# Editing a nanobody against a four helix bundle protein from Bacteroidota

Target sequence: MWPLYLADTKNFFIIARGSVTETMEHLSAAYDEKYIDENELNAGDAKCELVFKLVNGYINYLEKSKAQSK

Starting nanobody, numbered sequentially rather than by an antibody scheme: QVQLQESGGGLVQAGGSLRLSCAASGRTYRIRTMGWFRKAPGKEREFVAAIYWGIGSEYYADSVKGRFAFSRDNAKNTVYLQMNSLKPEDTAVYYCVAADRFSADIYEEDVYNYWGQGTQVTVSS

All structures, and all verdicts on whether an edit helped binding, hurt it or left it alone, were computed rather than measured.

## Round 1: R30Q, R32W, I55R and A104I

These edits were predicted to be strongly deleterious, and the starting design was kept. The variant could not be placed reliably on the target. In CDR1, the original R32 had formed a salt bridge with target D45 and hydrogen bonds to target S28 and the M24 backbone. Tryptophan is bulky and uncharged, so it probably could not take over that role, although the other edits may have contributed.

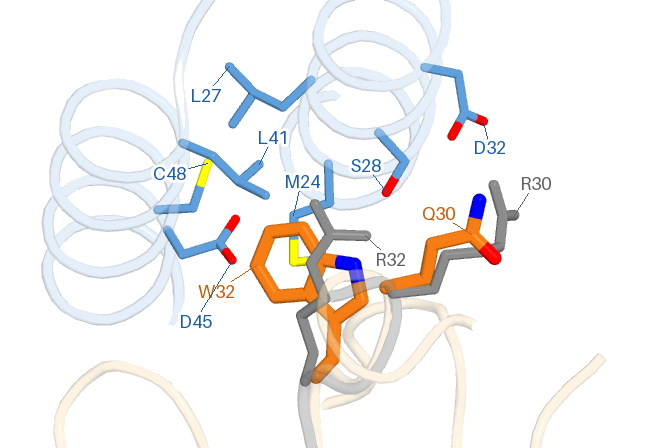
R32W and R30Q laid onto the earlier design's pose near target M24, S28, D32 and D45, with old side chains gray, new ones orange and target residues blue. In every panel, a dashed line is a polar contact in that particular model; the text counts only contacts that most of the models share.

## Round 2: Y52T and I55L

This CDR2 pair ranked higher and was carried forward. Y52 had rested against target E49, F52 and K53, whereas the smaller threonine touched only E49 and hydrogen-bonded to it. L55 kept the isoleucine's contacts with target A46, E49 and L50. A short hydroxyl side chain beside the glutamate plausibly helped, even though the backbones of binder G56 and S57 lost their bonds to it.

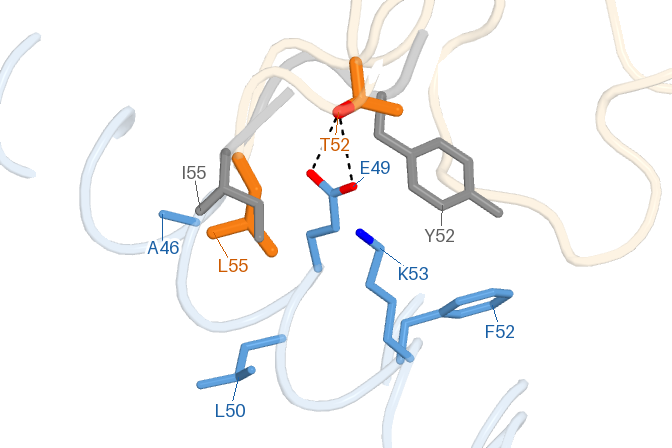
I55L and Y52T beside target A46, E49, L50, F52 and K53.

## Round 3: T52R and A104S

The variant was expected to be a much weaker binder than the best design so far, and its pose was uncertain. A104, in CDR3, had only grazed the target, which made the loss of T52 the likelier cause. Arginine might seem a natural partner for target E49, but it is long, and the positively charged target K53 lay nearby.

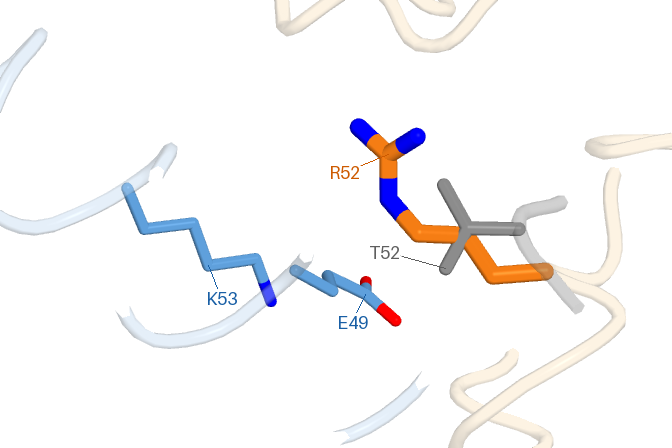
T52R with target E49 and K53.

## Round 4: Y29R, R32L, T52R and G54V

Together these edits were predicted to impair binding. No dependable model of the complex emerged. They removed the ring of Y29 from target Y31 and L41, the charge of R32 from target D45 and the hydroxyl of T52 from target E49, so any of several losses could have been responsible.

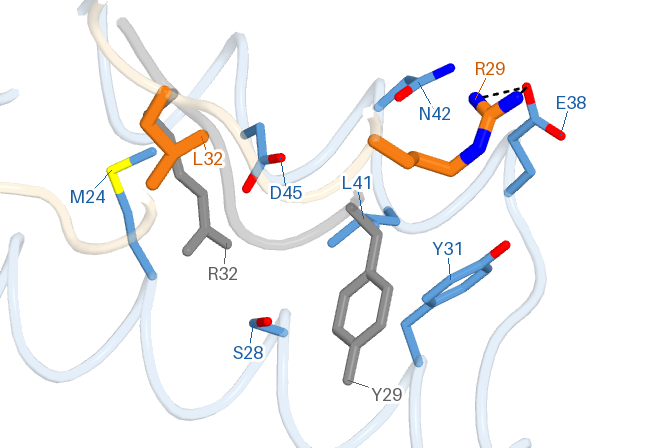
Y29R and R32L among target M24, S28, Y31, L41 and D45.

## Round 5: R30T, W53S and F102L

This combination was predicted to be beneficial and became the best design so far. In CDR3, L102 kept the phenylalanine's packing against target M24, E49 and F52 but no longer reached C48. T30 gave up salt bridges to target E25 and D32, and S53 only brushed target E49, replacing a tryptophan with no stable contact. Binder D100 also ceased to sit close to the like-charged target E25. That relief may have helped, but the contacts did not clearly explain the gain.

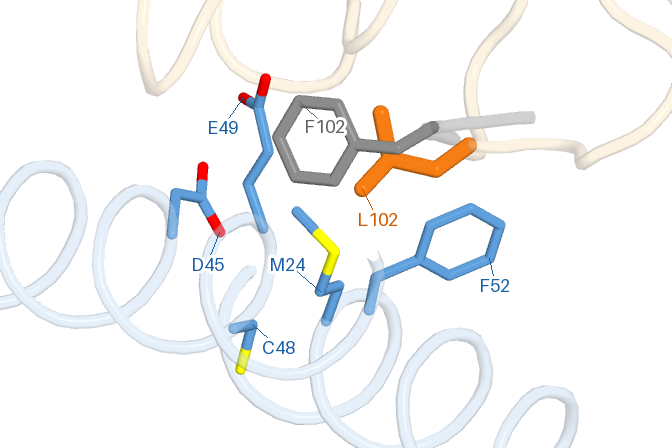
F102L against target M24, C48, E49 and F52.

## Round 6: R32A, G54L, L55R and S57G

These substitutions ranked far lower, and the binding pose was left unresolved. Alanine could not supply the polar bonds of R32, and glycine lacked the hydroxyl through which S57 had bonded to target E49 and K53. L55R also put a charge where leucine had met the nonpolar target A46 and L50. The individual costs could not be separated.

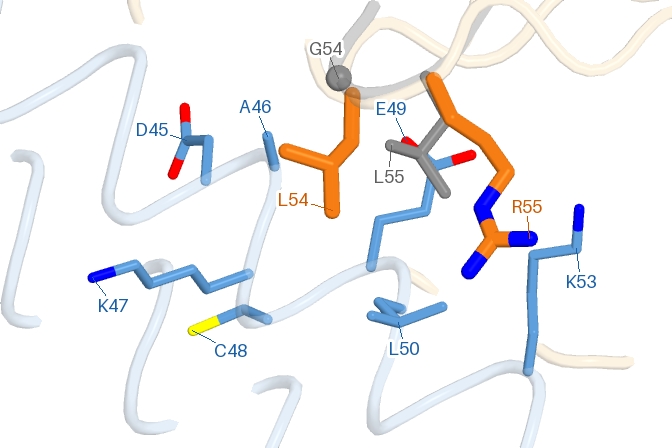
L55R and G54L laid onto the earlier design's pose near target A46, E49, L50 and K53.

## Round 7: Y29H and T52G

The pair was predicted to bind worse and was dropped. H29 preserved much of the tyrosine's role, packing against target Y31 and L41 and hydrogen-bonding to target D32. G52, with no side chain, lost the hydrogen bond and nearly all contact with target E49, making it the more likely culprit.

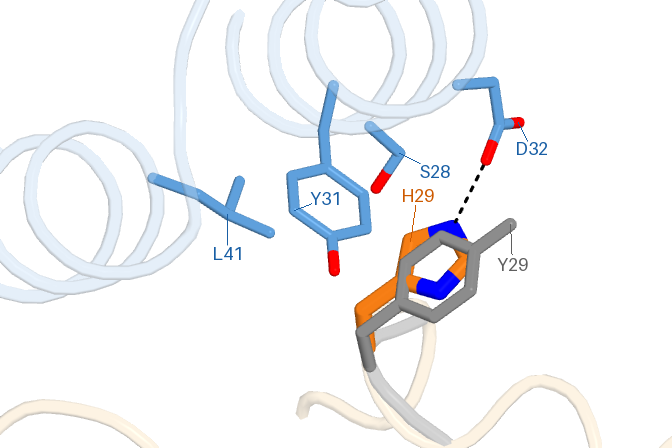
Y29H near target S28, Y31, D32 and L41.

## Round 8: Y29H and L102F

These edits were predicted to be neutral, so the round 5 design stayed in place. H29 again held target Y31, L41 and D32, while F102 regained contact with target C48. Unless opposing effects cancelled, both positions tolerated the swaps, which further implicated T52G in the previous round.

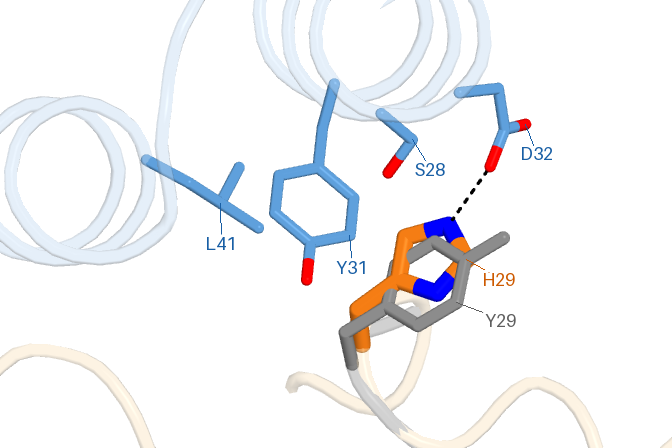
Y29H with target S28, Y31, D32 and L41.

## Round 9: T30R, T52Y and L55I

Restoring these starting residues was predicted to impair binding severely. R30 recovered a salt bridge to target D32, but Y52 touched only target F52 and lacked the threonine's bond to E49. I55 shifted from target A46 and L50 toward K53. The poorer fit of CDR2 apparently outweighed any benefit from the salt bridge.

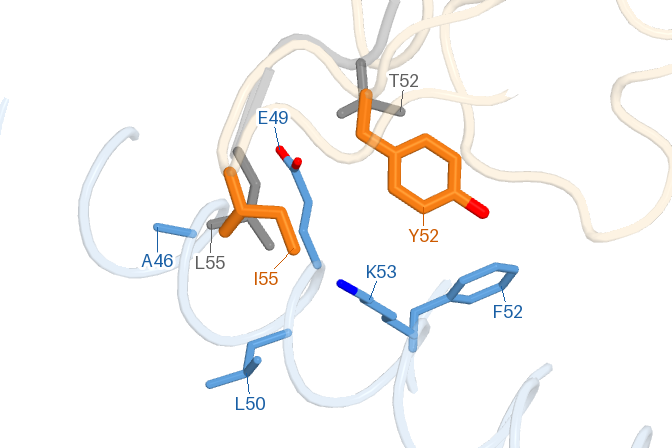
L55I and T52Y near target A46, E49, L50, F52 and K53.

## Round 10: R32Y, L55F and S57D

The resulting nanobody was expected to be a weaker binder. Y32 still reached target M24, S28 and D45, but offered D45 a neutral hydrogen bond in place of a salt bridge. F55 exchanged target A46 for K53, and D57 paired with that lysine's charge. Meanwhile, the unedited T52 lost hold of target E49. The new ion pair seemingly did not make up for these losses.

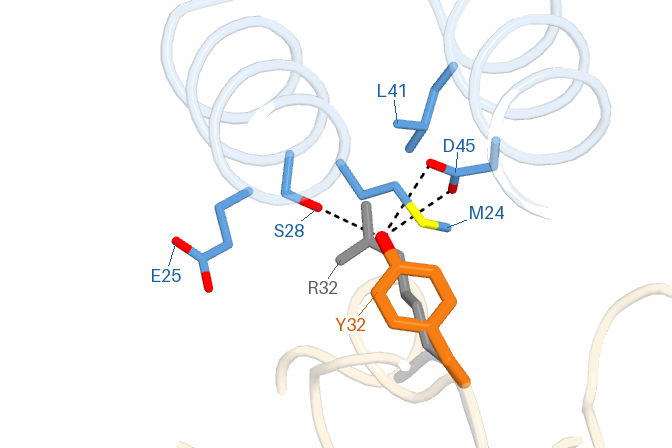
R32Y beside target M24, S28 and D45.

## Round 11: T30R and G54Q

This pair was predicted to improve binding, and both edits were retained. G54 had offered only a backbone hydrogen bond to target E49. Glutamine kept it, lay along target D45, A46 and E49, and used its amide to bond to target N42. R30 again formed a salt bridge with target D32, this time with T52 and L55 still present. Either edit could have supplied the gain.

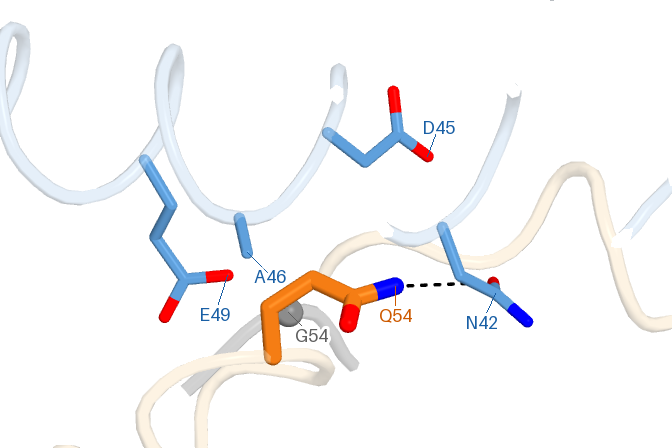
G54Q along target N42, D45, A46 and E49.

## Round 12: R32G and T52D

The variant ranked far below the new best design so far and had no trustworthy pose. Glycine removed the side chain that had engaged target M24, S28 and D45. Aspartate placed a negative charge where T52 had bonded to target E49, probably turning attraction into repulsion.

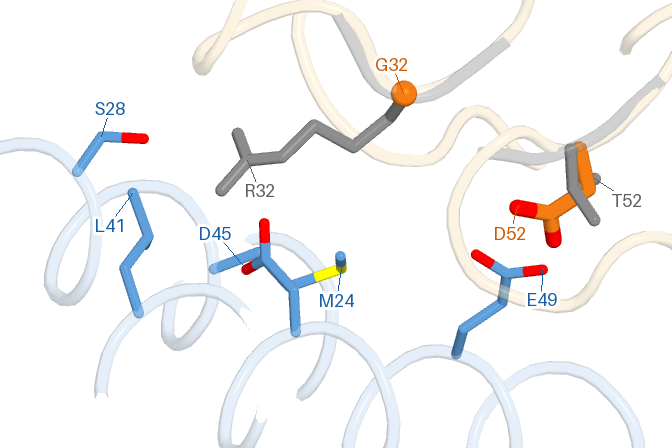
R32G and T52D laid onto the earlier design's pose near target M24, S28, D45 and E49.

## Round 13: T52I, R101D and A104P

These edits were predicted to be deleterious. I52 still packed against target E49 but had no hydroxyl to bond with it. In CDR3, R101 had lain against target T21 and formed a salt bridge with E25, whereas D101 had the opposite charge and hardly reached T21. Binder R30 also lost its salt bridge. P104 gained packing against target R17, apparently too little to compensate.

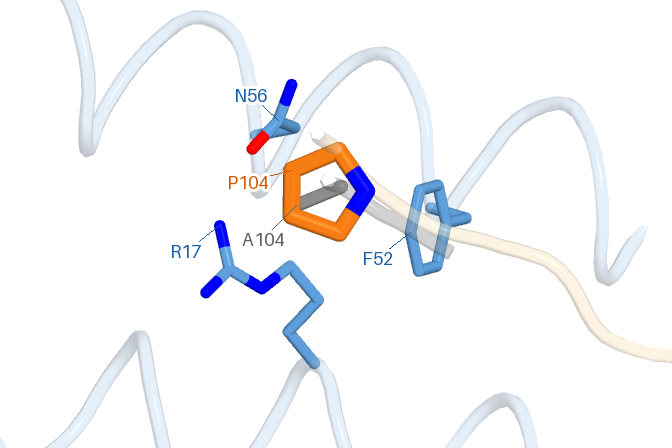
A104P near target R17, F52 and N56.

## Round 14: L55I, L102E and A104V

This set was predicted to bind much worse, and the model could not settle on a pose. The swaps at 55 and 104 were chemically mild. L102E was the chief suspect, since it put a carboxylate against the hydrophobic target M24 and F52 and beside the acidic E49.

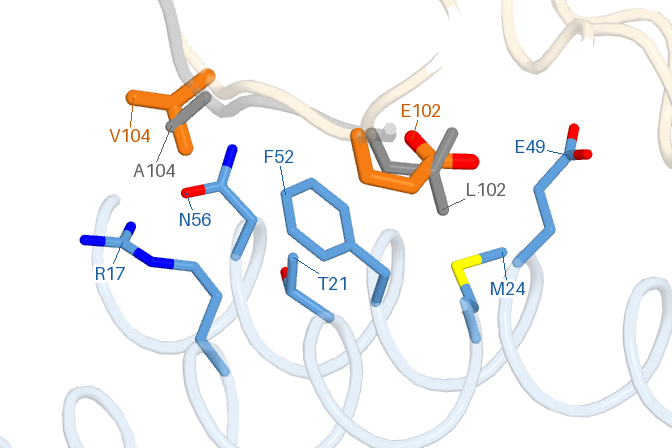
L102E and A104V near target R17, M24, E49, F52 and N56.

## Round 15: Y29L and L102S

A much weaker binder was expected from this pair. L29 touched target Y31 and E38 but lost L41 and the hydrogen bond to D32, both of which histidine had preserved. The small, polar S102 kept only target F52, leaving M24 and E49. Binder Q54 also lost its bond to target N42. The losses in several loops probably added up.

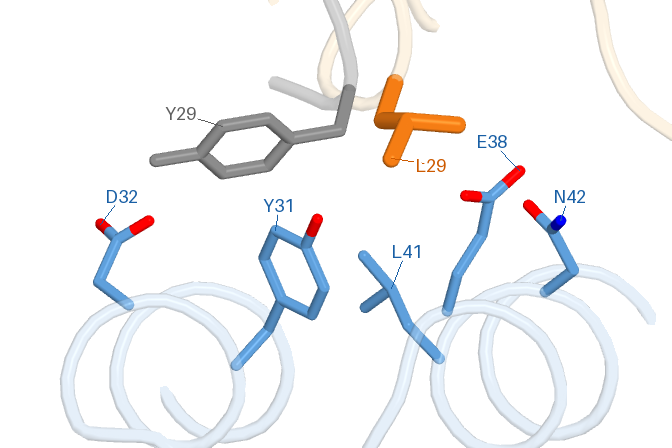
Y29L among target Y31, D32, E38 and L41.

## Round 16: T52Y, Q54L, D100S and E109P

This combination ranked far lower, leaving the round 11 design in place. As in round 9, Y52 lay against target F52 without bonding to E49. L54 covered much the same surface as glutamine but could not hydrogen-bond to target N42. The CDR3 positions 100 and 109 had little or no target contact before or after, which pointed to the lost CDR2 bonds.

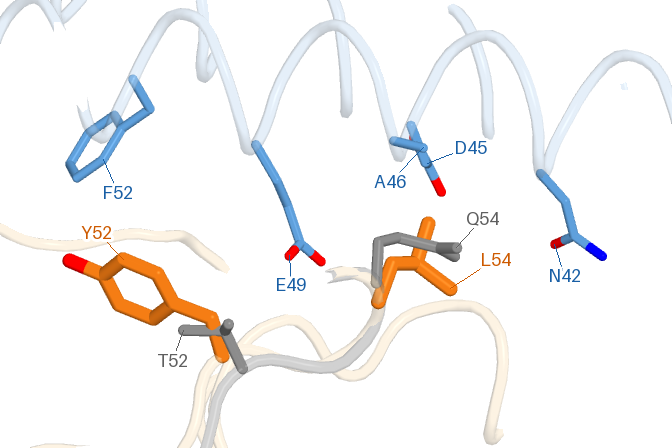
Q54L and T52Y near target N42, D45, A46, E49 and F52.

## Round 17: Y29H, R32K, G56L and D100L

The variant was predicted to bind better and was adopted. H29 kept the hydrogen bond to target D32 and the packing on Y31 and L41. K32 lost the bond to the target M24 backbone but still touched M24, bonded to S28 and formed the salt bridge with D45.

G56 had scarcely touched the target, whereas L56 packed against target E49 and L50, with backbone hydrogen bonds to E49 and K53. It effectively took over from L55, which lost its contacts, and S53 gained bonds to target E49. L100 had no stable contact, though it removed a negative charge facing a largely acidic site. The rearranged CDR2 was a plausible source of the gain, but no edit was tested alone.

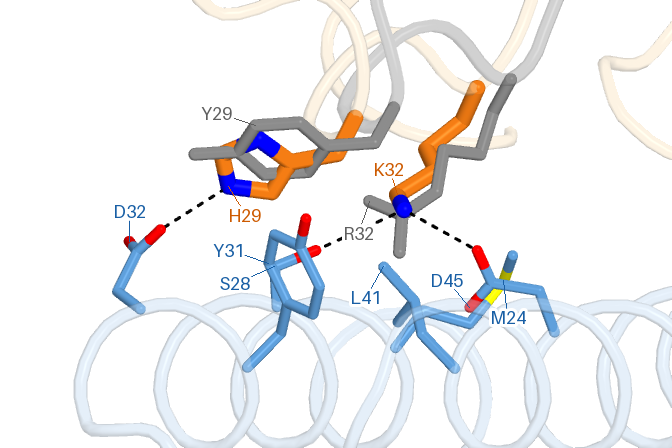
Y29H and R32K near target M24, S28, Y31, D32, L41 and D45.

## The resulting design

The round 17 design was the best overall. It ranked far higher than the start and had a confidently predicted interface. It carried Y29H, R32K, Y52T, W53S, G54Q, I55L, G56L, D100L and F102L, with position 30 back at arginine.

Final sequence: QVQLQESGGGLVQAGGSLRLSCAASGRTHRIKTMGWFRKAPGKEREFVAAITSQLLSEYYADSVKGRFAFSRDNAKNTVYLQMNSLKPEDTAVYYCVAALRLSADIYEEDVYNYWGQGTQVTVSS

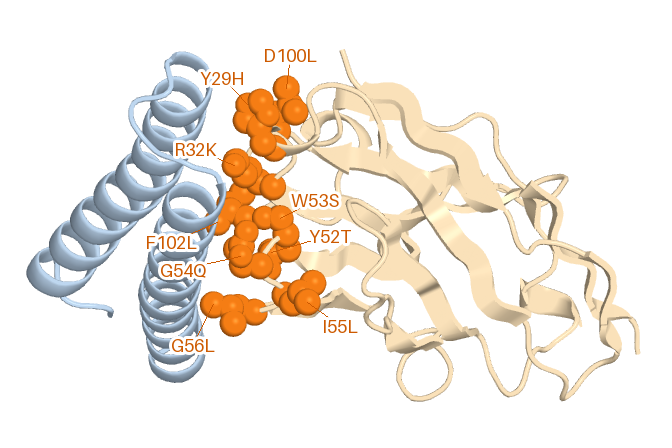
The whole final complex, with the target pale blue, the binder pale orange and side chains that differ from the start as orange spheres.

## What this target wants from a binder

The predictions favored positive charges facing the target's acidic helical surface. Arginine or lysine at binder position 32 paired with target D45, and every variant with an uncharged residue there ranked lower. In the final model, binder R27 and R30 also met target D32, R101 met E25, and framework K76 met E38. Position 29 suited tyrosine or histidine, rings that could pack on target Y31 and L41 while bonding to D32.

In CDR2, the predictions favored neutral hydrogen-bond donors around target E49, namely T52, S53 and the loop backbone. They also favored glutamine at 54 to reach target N42, and a leucine at 55 or 56 to cover target L50. In CDR3, position 102 suited leucine or phenylalanine against target M24 and F52.

The changes to avoid, as inferred from combined edits, were removing the charge at 32, replacing T52 even with arginine, putting arginine at 55, reversing the charge at 101, and making 102 small and polar or acidic.